Client: The target is an HTH domain-containing protein from Eubacteriales: MEEYKNGKIERVLGIYTKLLNGYIVNKAAEANEYGVNERSIQRDVDDIRNYLELEAVNSGCINNVIYDRLNKGYRLEKVQKRSLTDEEIVEICKILLKSQEIDSQEMSKMVEKLISSCVPKNNKKIILELINQK

The starting binder is a 91-residue minibinder: SEADEKAEAKAEALKEKIDDLKEAKKSLKKAMKKSGVSDSLVEKMDEIFDQKIFLAKRNRKLVKESKGKGDDFVKILDALSEFHEAYEELQ

Predicted structure:
């Protein structure tokens, strides 16, 4: 079996690209396409899962690679249930920013930490606009 | 090795991130309570930070376990991160 010496990263990125574009990734089909065994493709999917978990630490969303039994392949699940909704985050931020209990500079840093930890990157601009509206 | 040095650096960065998350959780919780945010919303925020701390700790463990194996684990994580940033800019 030709090995991943020249292609592991290329293969992982290729599979991730397919997942990002909404494709179903079939393990046997990918193994055939890349000239590797299915176990190698499974390890690539596991690497992508590890990355997505790490990305969840730094963002407000949790993406996951799930196995779609109907379509017999992996797909990216981009929407997961969250403990705080965008509306709840806006409510918290407005309460914090209106509070006079804490210095305004310190409060701005707290709001920034909350947004950076809890709001998906794509939503941050909209959330910041909503917080600043009356 | 070079791979081990990268893994050690990543593990240390994750330790710092864990400490930062713990501090942010404490300070946000205090500020939210002082400002009159409901207990329900405080609890939801607390759960989010606990989950992030758990994931950061789990990932740090995986990075540390990759040491000494000649494994490009951290290199693959970094490649995915760089790719994703580029992908998002094209969308």
């Amino acid at each position: 079996m030709e090995e991943y010496k020249n292609g592991k990263i290329e293969r992982v990125l290729g599979i991730y690209t397919k997942l990002l574009n909404g494709y179903i990734v079939n393990k046997a089909a990918e193994a055939n396409e890349y000239g590797v065994n299915e176990r190698s493709i499974q390890r690539d999917v596991d690497d992508i899962r590890n990355y997505l978990e790490l990305e969840a630490v730094n963002s407000g969303c949790i993406n996951n690679v799930i196995y779609d039994r109907l379509n017999k392949g992996y797909r990216l699940e981009k929407v997961q249930k969250r403990s705080l909704t965008d509306e709840e985050i806006v409510e918290i931020c407005k309460i914090l920013l209106k509070s006079q209990e804490i210095d305004s500079q310190e409060m701005s840093k707290m709001v920034e930490k909350l947004i950076s930890s809890c709001v998906p990157k794509n939503n941050k601009k909209i959330i910041l606009e909503l917080i600043n509206q009356k | 090795s070079e791979a081990d040095e990268k893994a050690e650096a990543k593990a240390e960065a994750l330790k710092e991130k864990i400490d930062d998350l713990k501090e942010a959780k404490k300070s946000l919780k205090k500020a939210m309570k002082k400002s009159g945010v409901s207990d329900s919303l405080v609890e939801k925020m607390d759960e989010i930070f606990d989950q992030k701390i758990f994931l950061a700790k789990r990932n740090r463990k995986l990075v540390k376990e990759s040491k000494g194996k000649g494994d490009d684990f951290v290199k693959i994580l970094d490649a995915l991160s760089e790719f994703h940033e580029a992908y998002e800019e094209l969308q």

Where do they meet?

Consultant: Across a mostly helical surface. Binder helix 1 covers target Leu96, Met110 and Leu114, helix 2 runs past target Glu53, Val57 and the Ser83 loop, and helix 3 lies against target Leu13, Tyr16, Asn50 and Tyr51. All structures and binding outcomes here are computer predictions, not measurements.

Client: Each trial mutates the binder and is compared with the best design so far, the incumbent. What does Leu62Lys do?

Consultant: It is expected to enhance affinity, and is kept. The helix 2 leucine only grazes target Asn50. Lysine hydrogen-bonds to it and forms a salt bridge with target Glu53, so a long, positive side chain seems to suit this polar patch.

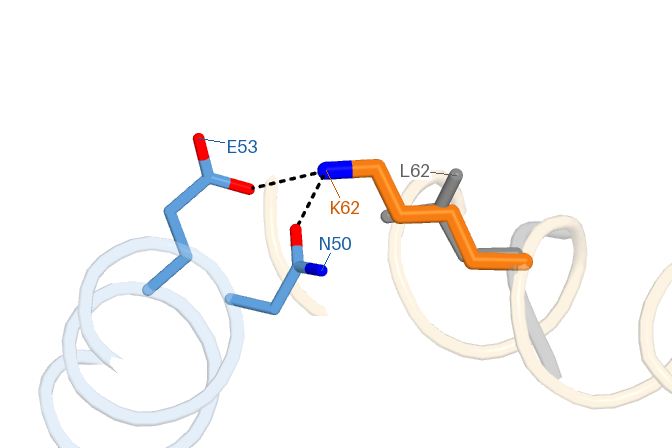
Leu62Lys beside target Asn50 and Glu53, with the old side chain gray, the new one orange and target residues blue. Each close-up shows one of several predicted models, with close polar atoms joined by dashes; the text goes by what most predictions agree on, which may be fewer bonds.

Client: And Leu21Pro, Lys34Ser and Phe83Tyr together?

Consultant: Predicted affinity falls, so the incumbent stays. On helix 3, Tyr83 keeps its contacts with target Leu13 and Tyr16 and adds a hydrogen bond to Thr17. On helix 1, Ser34 largely loses target Glu101, and Pro21 gives up a faint touch on target Val57. Proline may also strain the helix, but no single mutation can be blamed.

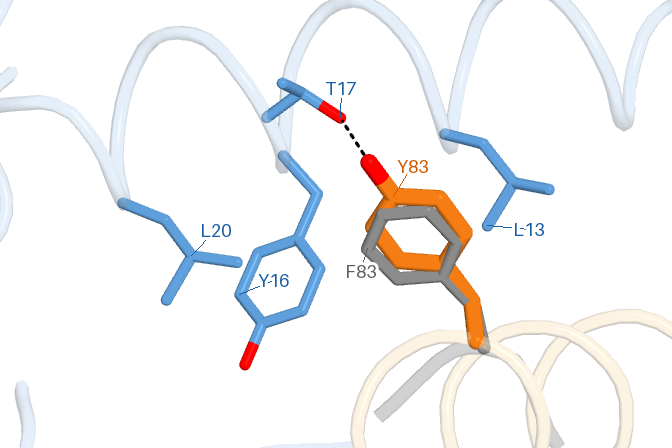
Phe83Tyr with target Leu13, Tyr16, Thr17 and Leu20.

Client: What about Asn59Thr, on helix 2?

Consultant: This mutation is expected to enhance affinity and joins the incumbent. Both side chains rest against target Leu54, and threonine drops a hydrogen bond to target Glu53. Its methyl group may suit the leucine, though the contacts alone don't explain the gain.

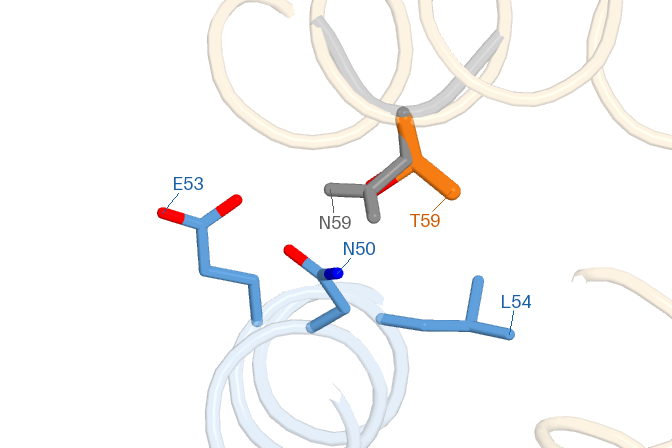
Asn59Thr with target Asn50, Glu53 and Leu54.

Client: Glu89Asn, on helix 3?

Consultant: Affinity is expected to stay about the same, and Glu89 remains. Neither side chain holds a lasting contact with the target here.

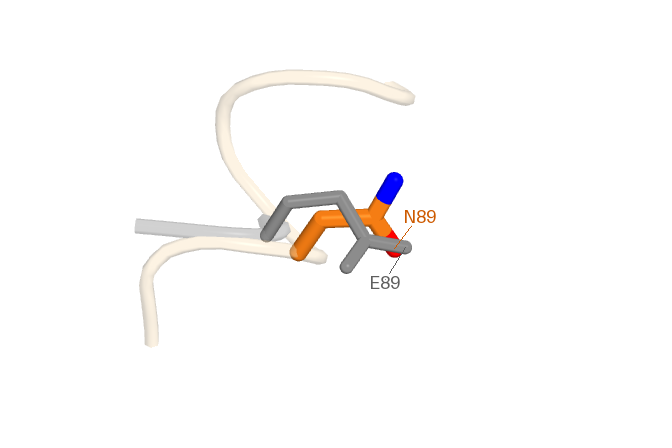
Glu89Asn, with no target residue close enough to draw.

Client: How about Ser35Asn, Met45Phe and Lys62Ile?

Consultant: The set is expected to reduce affinity and is dropped. Asn35, at the end of helix 1, keeps the hydrogen bond to target Ser99 but leaves Leu96. Phe45, on helix 2, settles against target Leu114, which methionine only brushed. Ile62 forfeits the bonds to target Asn50 and Glu53, a plausible cost given the earlier gain from lysine.

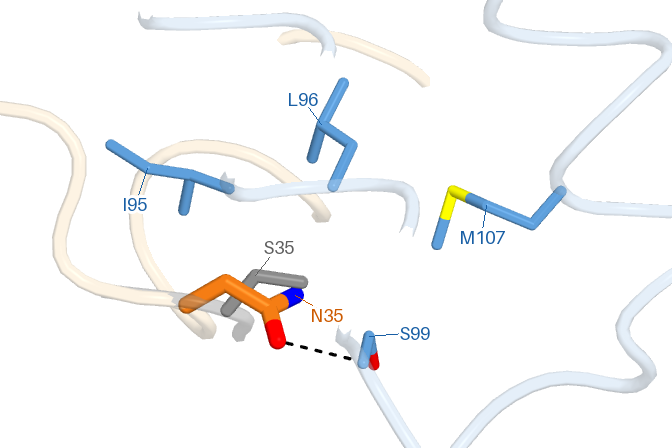
Ser35Asn with target Ile95, Leu96, Ser99 and Met107.

Client: What happens with Phe83Met?

Consultant: Little change in affinity is predicted, so the incumbent stands. Methionine covers target Leu13 and Tyr16 as the ring does, and also reaches Leu20. A flexible hydrophobic side chain apparently serves as well.

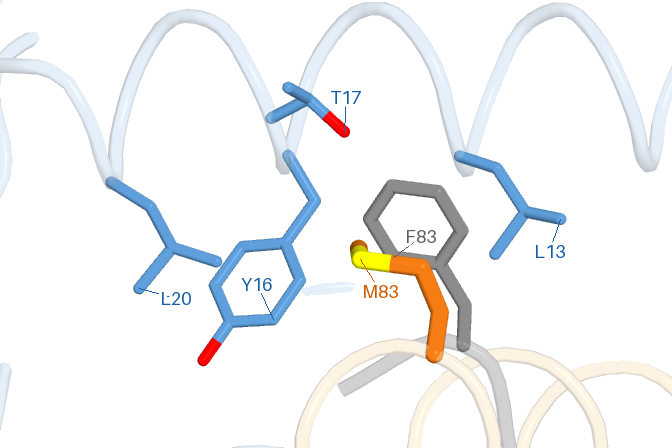
Phe83Met with target Leu13, Tyr16, Thr17 and Leu20.

Client: And its neighbor, His84Val?

Consultant: Expected affinity hardly moves, and histidine stays. Valine retains contact with target Tyr51 and replaces a hydrogen bond to target Tyr16 with nonpolar packing, suggesting that bond is dispensable.

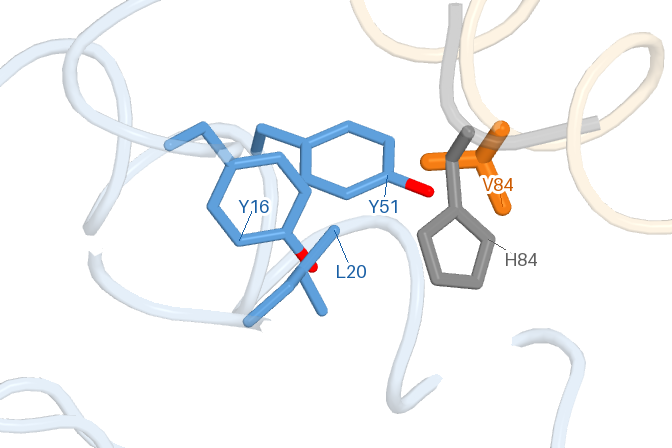
His84Val with target Tyr16, Leu20 and Tyr51.

Client: What about Ser40Lys, Gln51Phe and Ala56Gly, all on helix 2?

Consultant: Together they are expected to enhance affinity, and all three are carried forward. Gln51 only skims target Ile62, whereas Phe51 lies against both it and target Arg82. Gly56 mostly relinquishes target Val57, and position 40 has no stable contact either way. The ring covering an exposed isoleucine is an appealing explanation, but its share is not isolated.

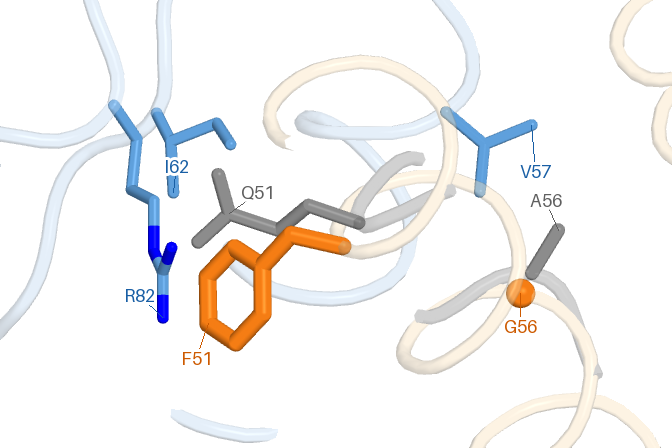
Gln51Phe and Ala56Gly with target Val57, Ile62 and Arg82.

Client: Phe73His, on helix 3?

Consultant: That is expected to reduce affinity sharply, so it is rejected. Phenylalanine sits against target Asn50, while histidine only grazes Asn50 and Asp47. The smaller, more polar ring probably covers this surface less well, even though its partner is polar.

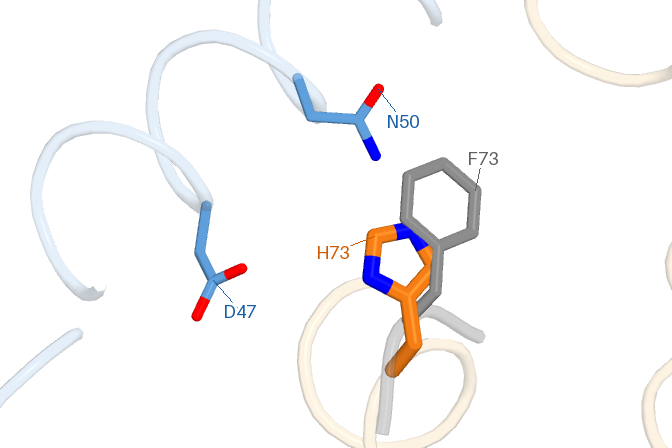
Phe73His with target Asp47 and Asn50.

Client: How do Phe51Tyr, Ile76Tyr and His84Tyr fare?

Consultant: A large loss of affinity is predicted, and the incumbent holds. Binder position 51 keeps target Ile62 but loses Arg82. On helix 3, Tyr76 adds target Ile9 to its contacts with Lys8 and Asp47, and Tyr84 gains target Glu55 but no longer hydrogen-bonds to Tyr16. Binder Leu77 also leaves target Asn50, so the larger rings may crowd this helix.

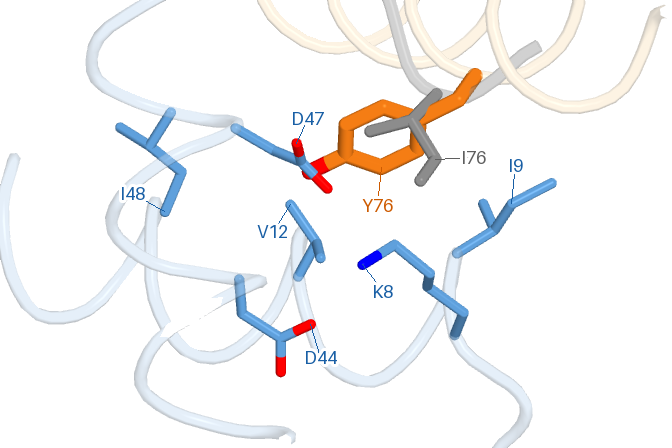
Ile76Tyr with target Lys8, Ile9, Val12, Asp44, Asp47 and Ile48.

Client: Ser35Asp, Lys44Ala and Lys52Asn?

Consultant: These are expected to reduce affinity greatly and are discarded. The variant cannot be placed reliably on the target, so its contacts are unknown. In the incumbent's helix 2, Lys44 bonds to target Glu88 and the Ser83 backbone, and Lys52 to the backbone of target Ala56, Ser59 and Ser117. Shorter side chains probably cannot reach these partners, and Asp35 would bring a charge beside target Leu96.

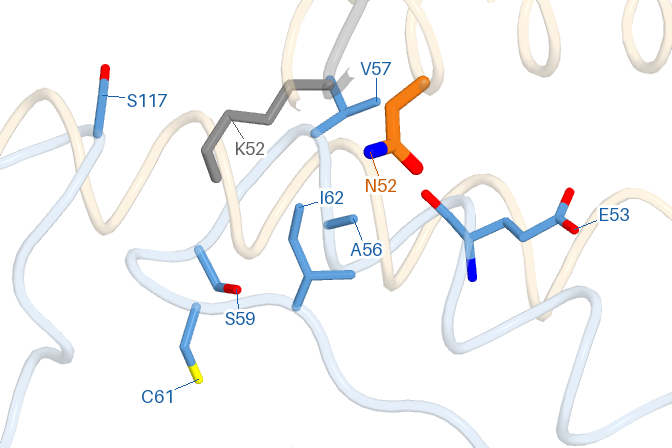
Lys52Asn, laid onto the earlier design's pose, with target Glu53, Ala56, Val57, Ser59, Cys61, Ile62 and Ser117.

Client: What does Lys75Tyr do on helix 3?

Consultant: It leaves predicted affinity much as it is and isn't adopted. Lysine has no persistent partner in the incumbent, and tyrosine merely brushes target Lys5.

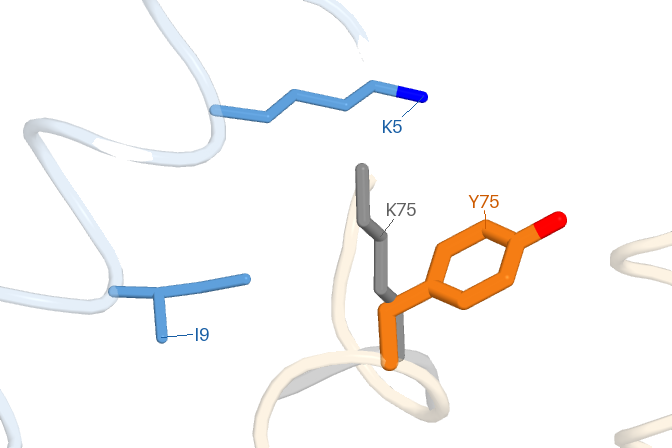
Lys75Tyr with target Lys5 and Ile9.

Client: And Ile48Phe, Lys52Leu and Lys62Ile, along helix 2?

Consultant: Expected affinity drops steeply, so none is kept. Phe48 retains target Arg82 and Ser83, loses Leu84, and gains target Gly60, Ile62 and Cys118. However, binder Leu52 cannot donate the lysine's hydrogen bonds, and binder Ile62 only packs against target Asn50. Broader packing may not make up for the lost polar bonds, or the ring itself may fit poorly.

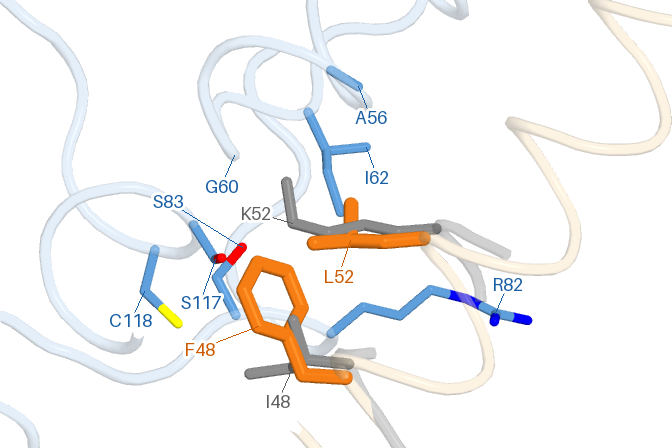
Ile48Phe and Lys52Leu with target Ala56, Gly60, Ile62, Arg82, Ser83, Ser117 and Cys118.

Client: What about Ser35Ala alone?

Consultant: No real change in affinity is expected, and serine remains. Alanine gives up the hydrogen bond to target Ser99 but keeps Leu96 and adds Ile95. Small size may matter more here than the hydroxyl.

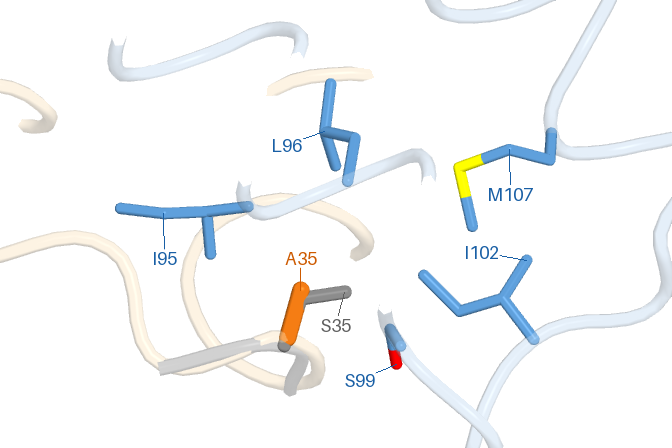
Ser35Ala with target Ile95, Leu96, Ser99, Ile102 and Met107.

Client: Gly36Phe, in the loop after helix 1?

Consultant: The prediction is for similar affinity, leaving the incumbent in place. Glycine's faint contact with target Ile95 becomes an equally faint one with Glu101, so the ring seems to find no pocket.

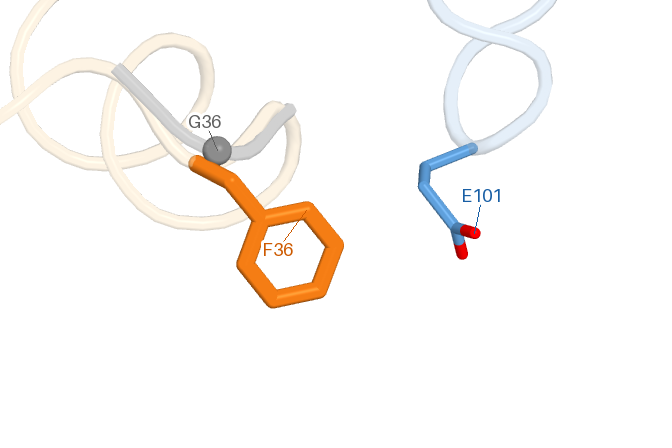
Gly36Phe with target Glu101.

Client: Glu89Asp?

Consultant: It is expected to be neutral for affinity and is not taken up. In this incumbent, Glu89 forms a salt bridge with target Lys121, and the shorter acid preserves it.

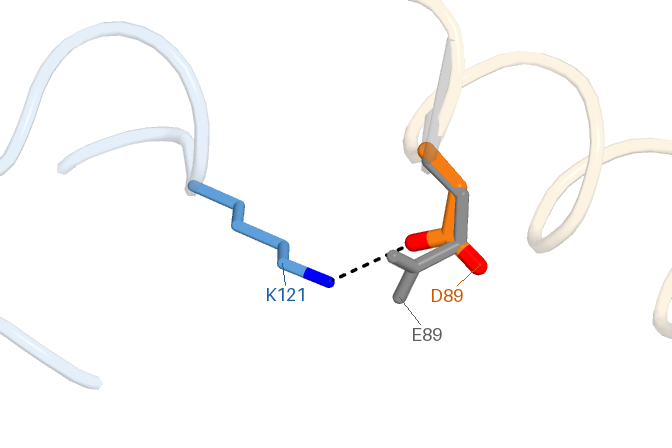
Glu89Asp with target Lys121.

Client: How about Leu28Ile, Leu55Ile and Phe73Glu?

Consultant: The combination is expected to reduce affinity markedly and is set aside. Ile28, on helix 1, keeps target Met110, Lys113 and Leu114. Ile55, on helix 2, keeps target Glu53 and adds Val57. Glu73 loses hold of target Asn50 and puts a negative charge near Asp47. Given the histidine result, it is the likeliest cause, though not isolated here.

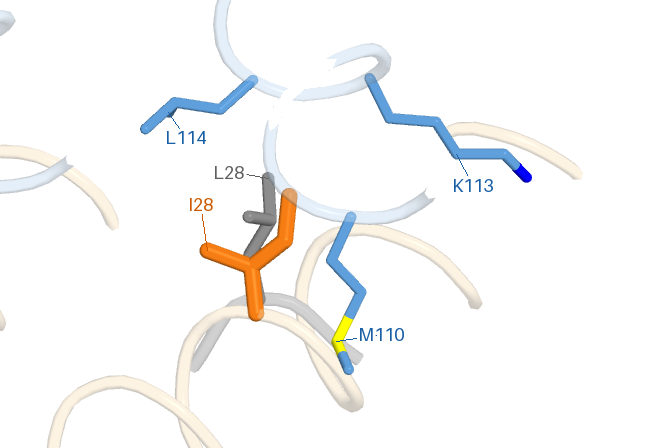
Leu28Ile with target Met110, Lys113 and Leu114.

Client: Which design comes out best?

Consultant: The one carrying Ser40Lys, Gln51Phe, Ala56Gly, Asn59Thr and Leu62Lys. Its predicted affinity is far above the start's, and its interface is modelled with confidence: SEADEKAEAKAEALKEKIDDLKEAKKSLKKAMKKSGVSDKLVEKMDEIFDFKIFLGKRTRKKVKESKGKGDDFVKILDALSEFHEAYEELQ

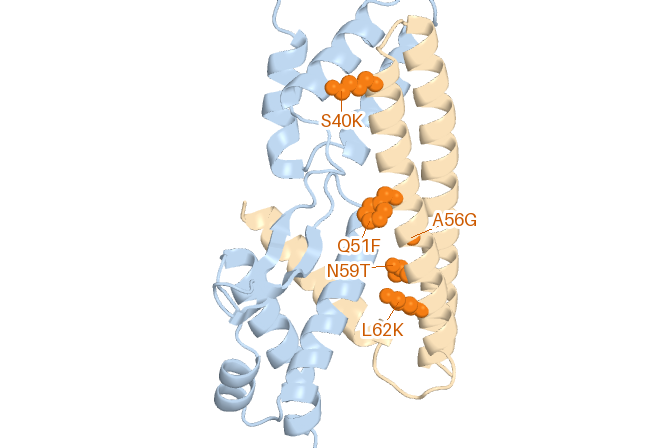
The final complex, with the target pale blue, the binder pale orange and side chains that differ from the start as orange spheres.

Client: So what does this target want from a binder?

Consultant: The predictions favor hydrophobic packing supported by long, positive side chains. On the binder, the clearest single-mutation evidence supports Lys62 reaching target Asn50 and Glu53, Thr59 against target Leu54, and Phe73 over target Asn50. Binder Lys44, Lys52 and Phe51 also look valuable around the target's loops, though they change only in groups. Binder Leu28 and Leu80 cover the hydrophobic patches around target Met110 and Tyr16, but Leu80 is untested.

Binder position 35 accepts serine or alanine, 83 phenylalanine or methionine, and 84 histidine or valine, while 36, 75 and 89 tolerate the changes tried. The predictions argue against a polar replacement for Phe73 and, less firmly, against removing the lysines at 44, 52 and 62, putting proline in helix 1, or adding several tyrosines at the interface. More contacts alone do not ensure higher predicted affinity.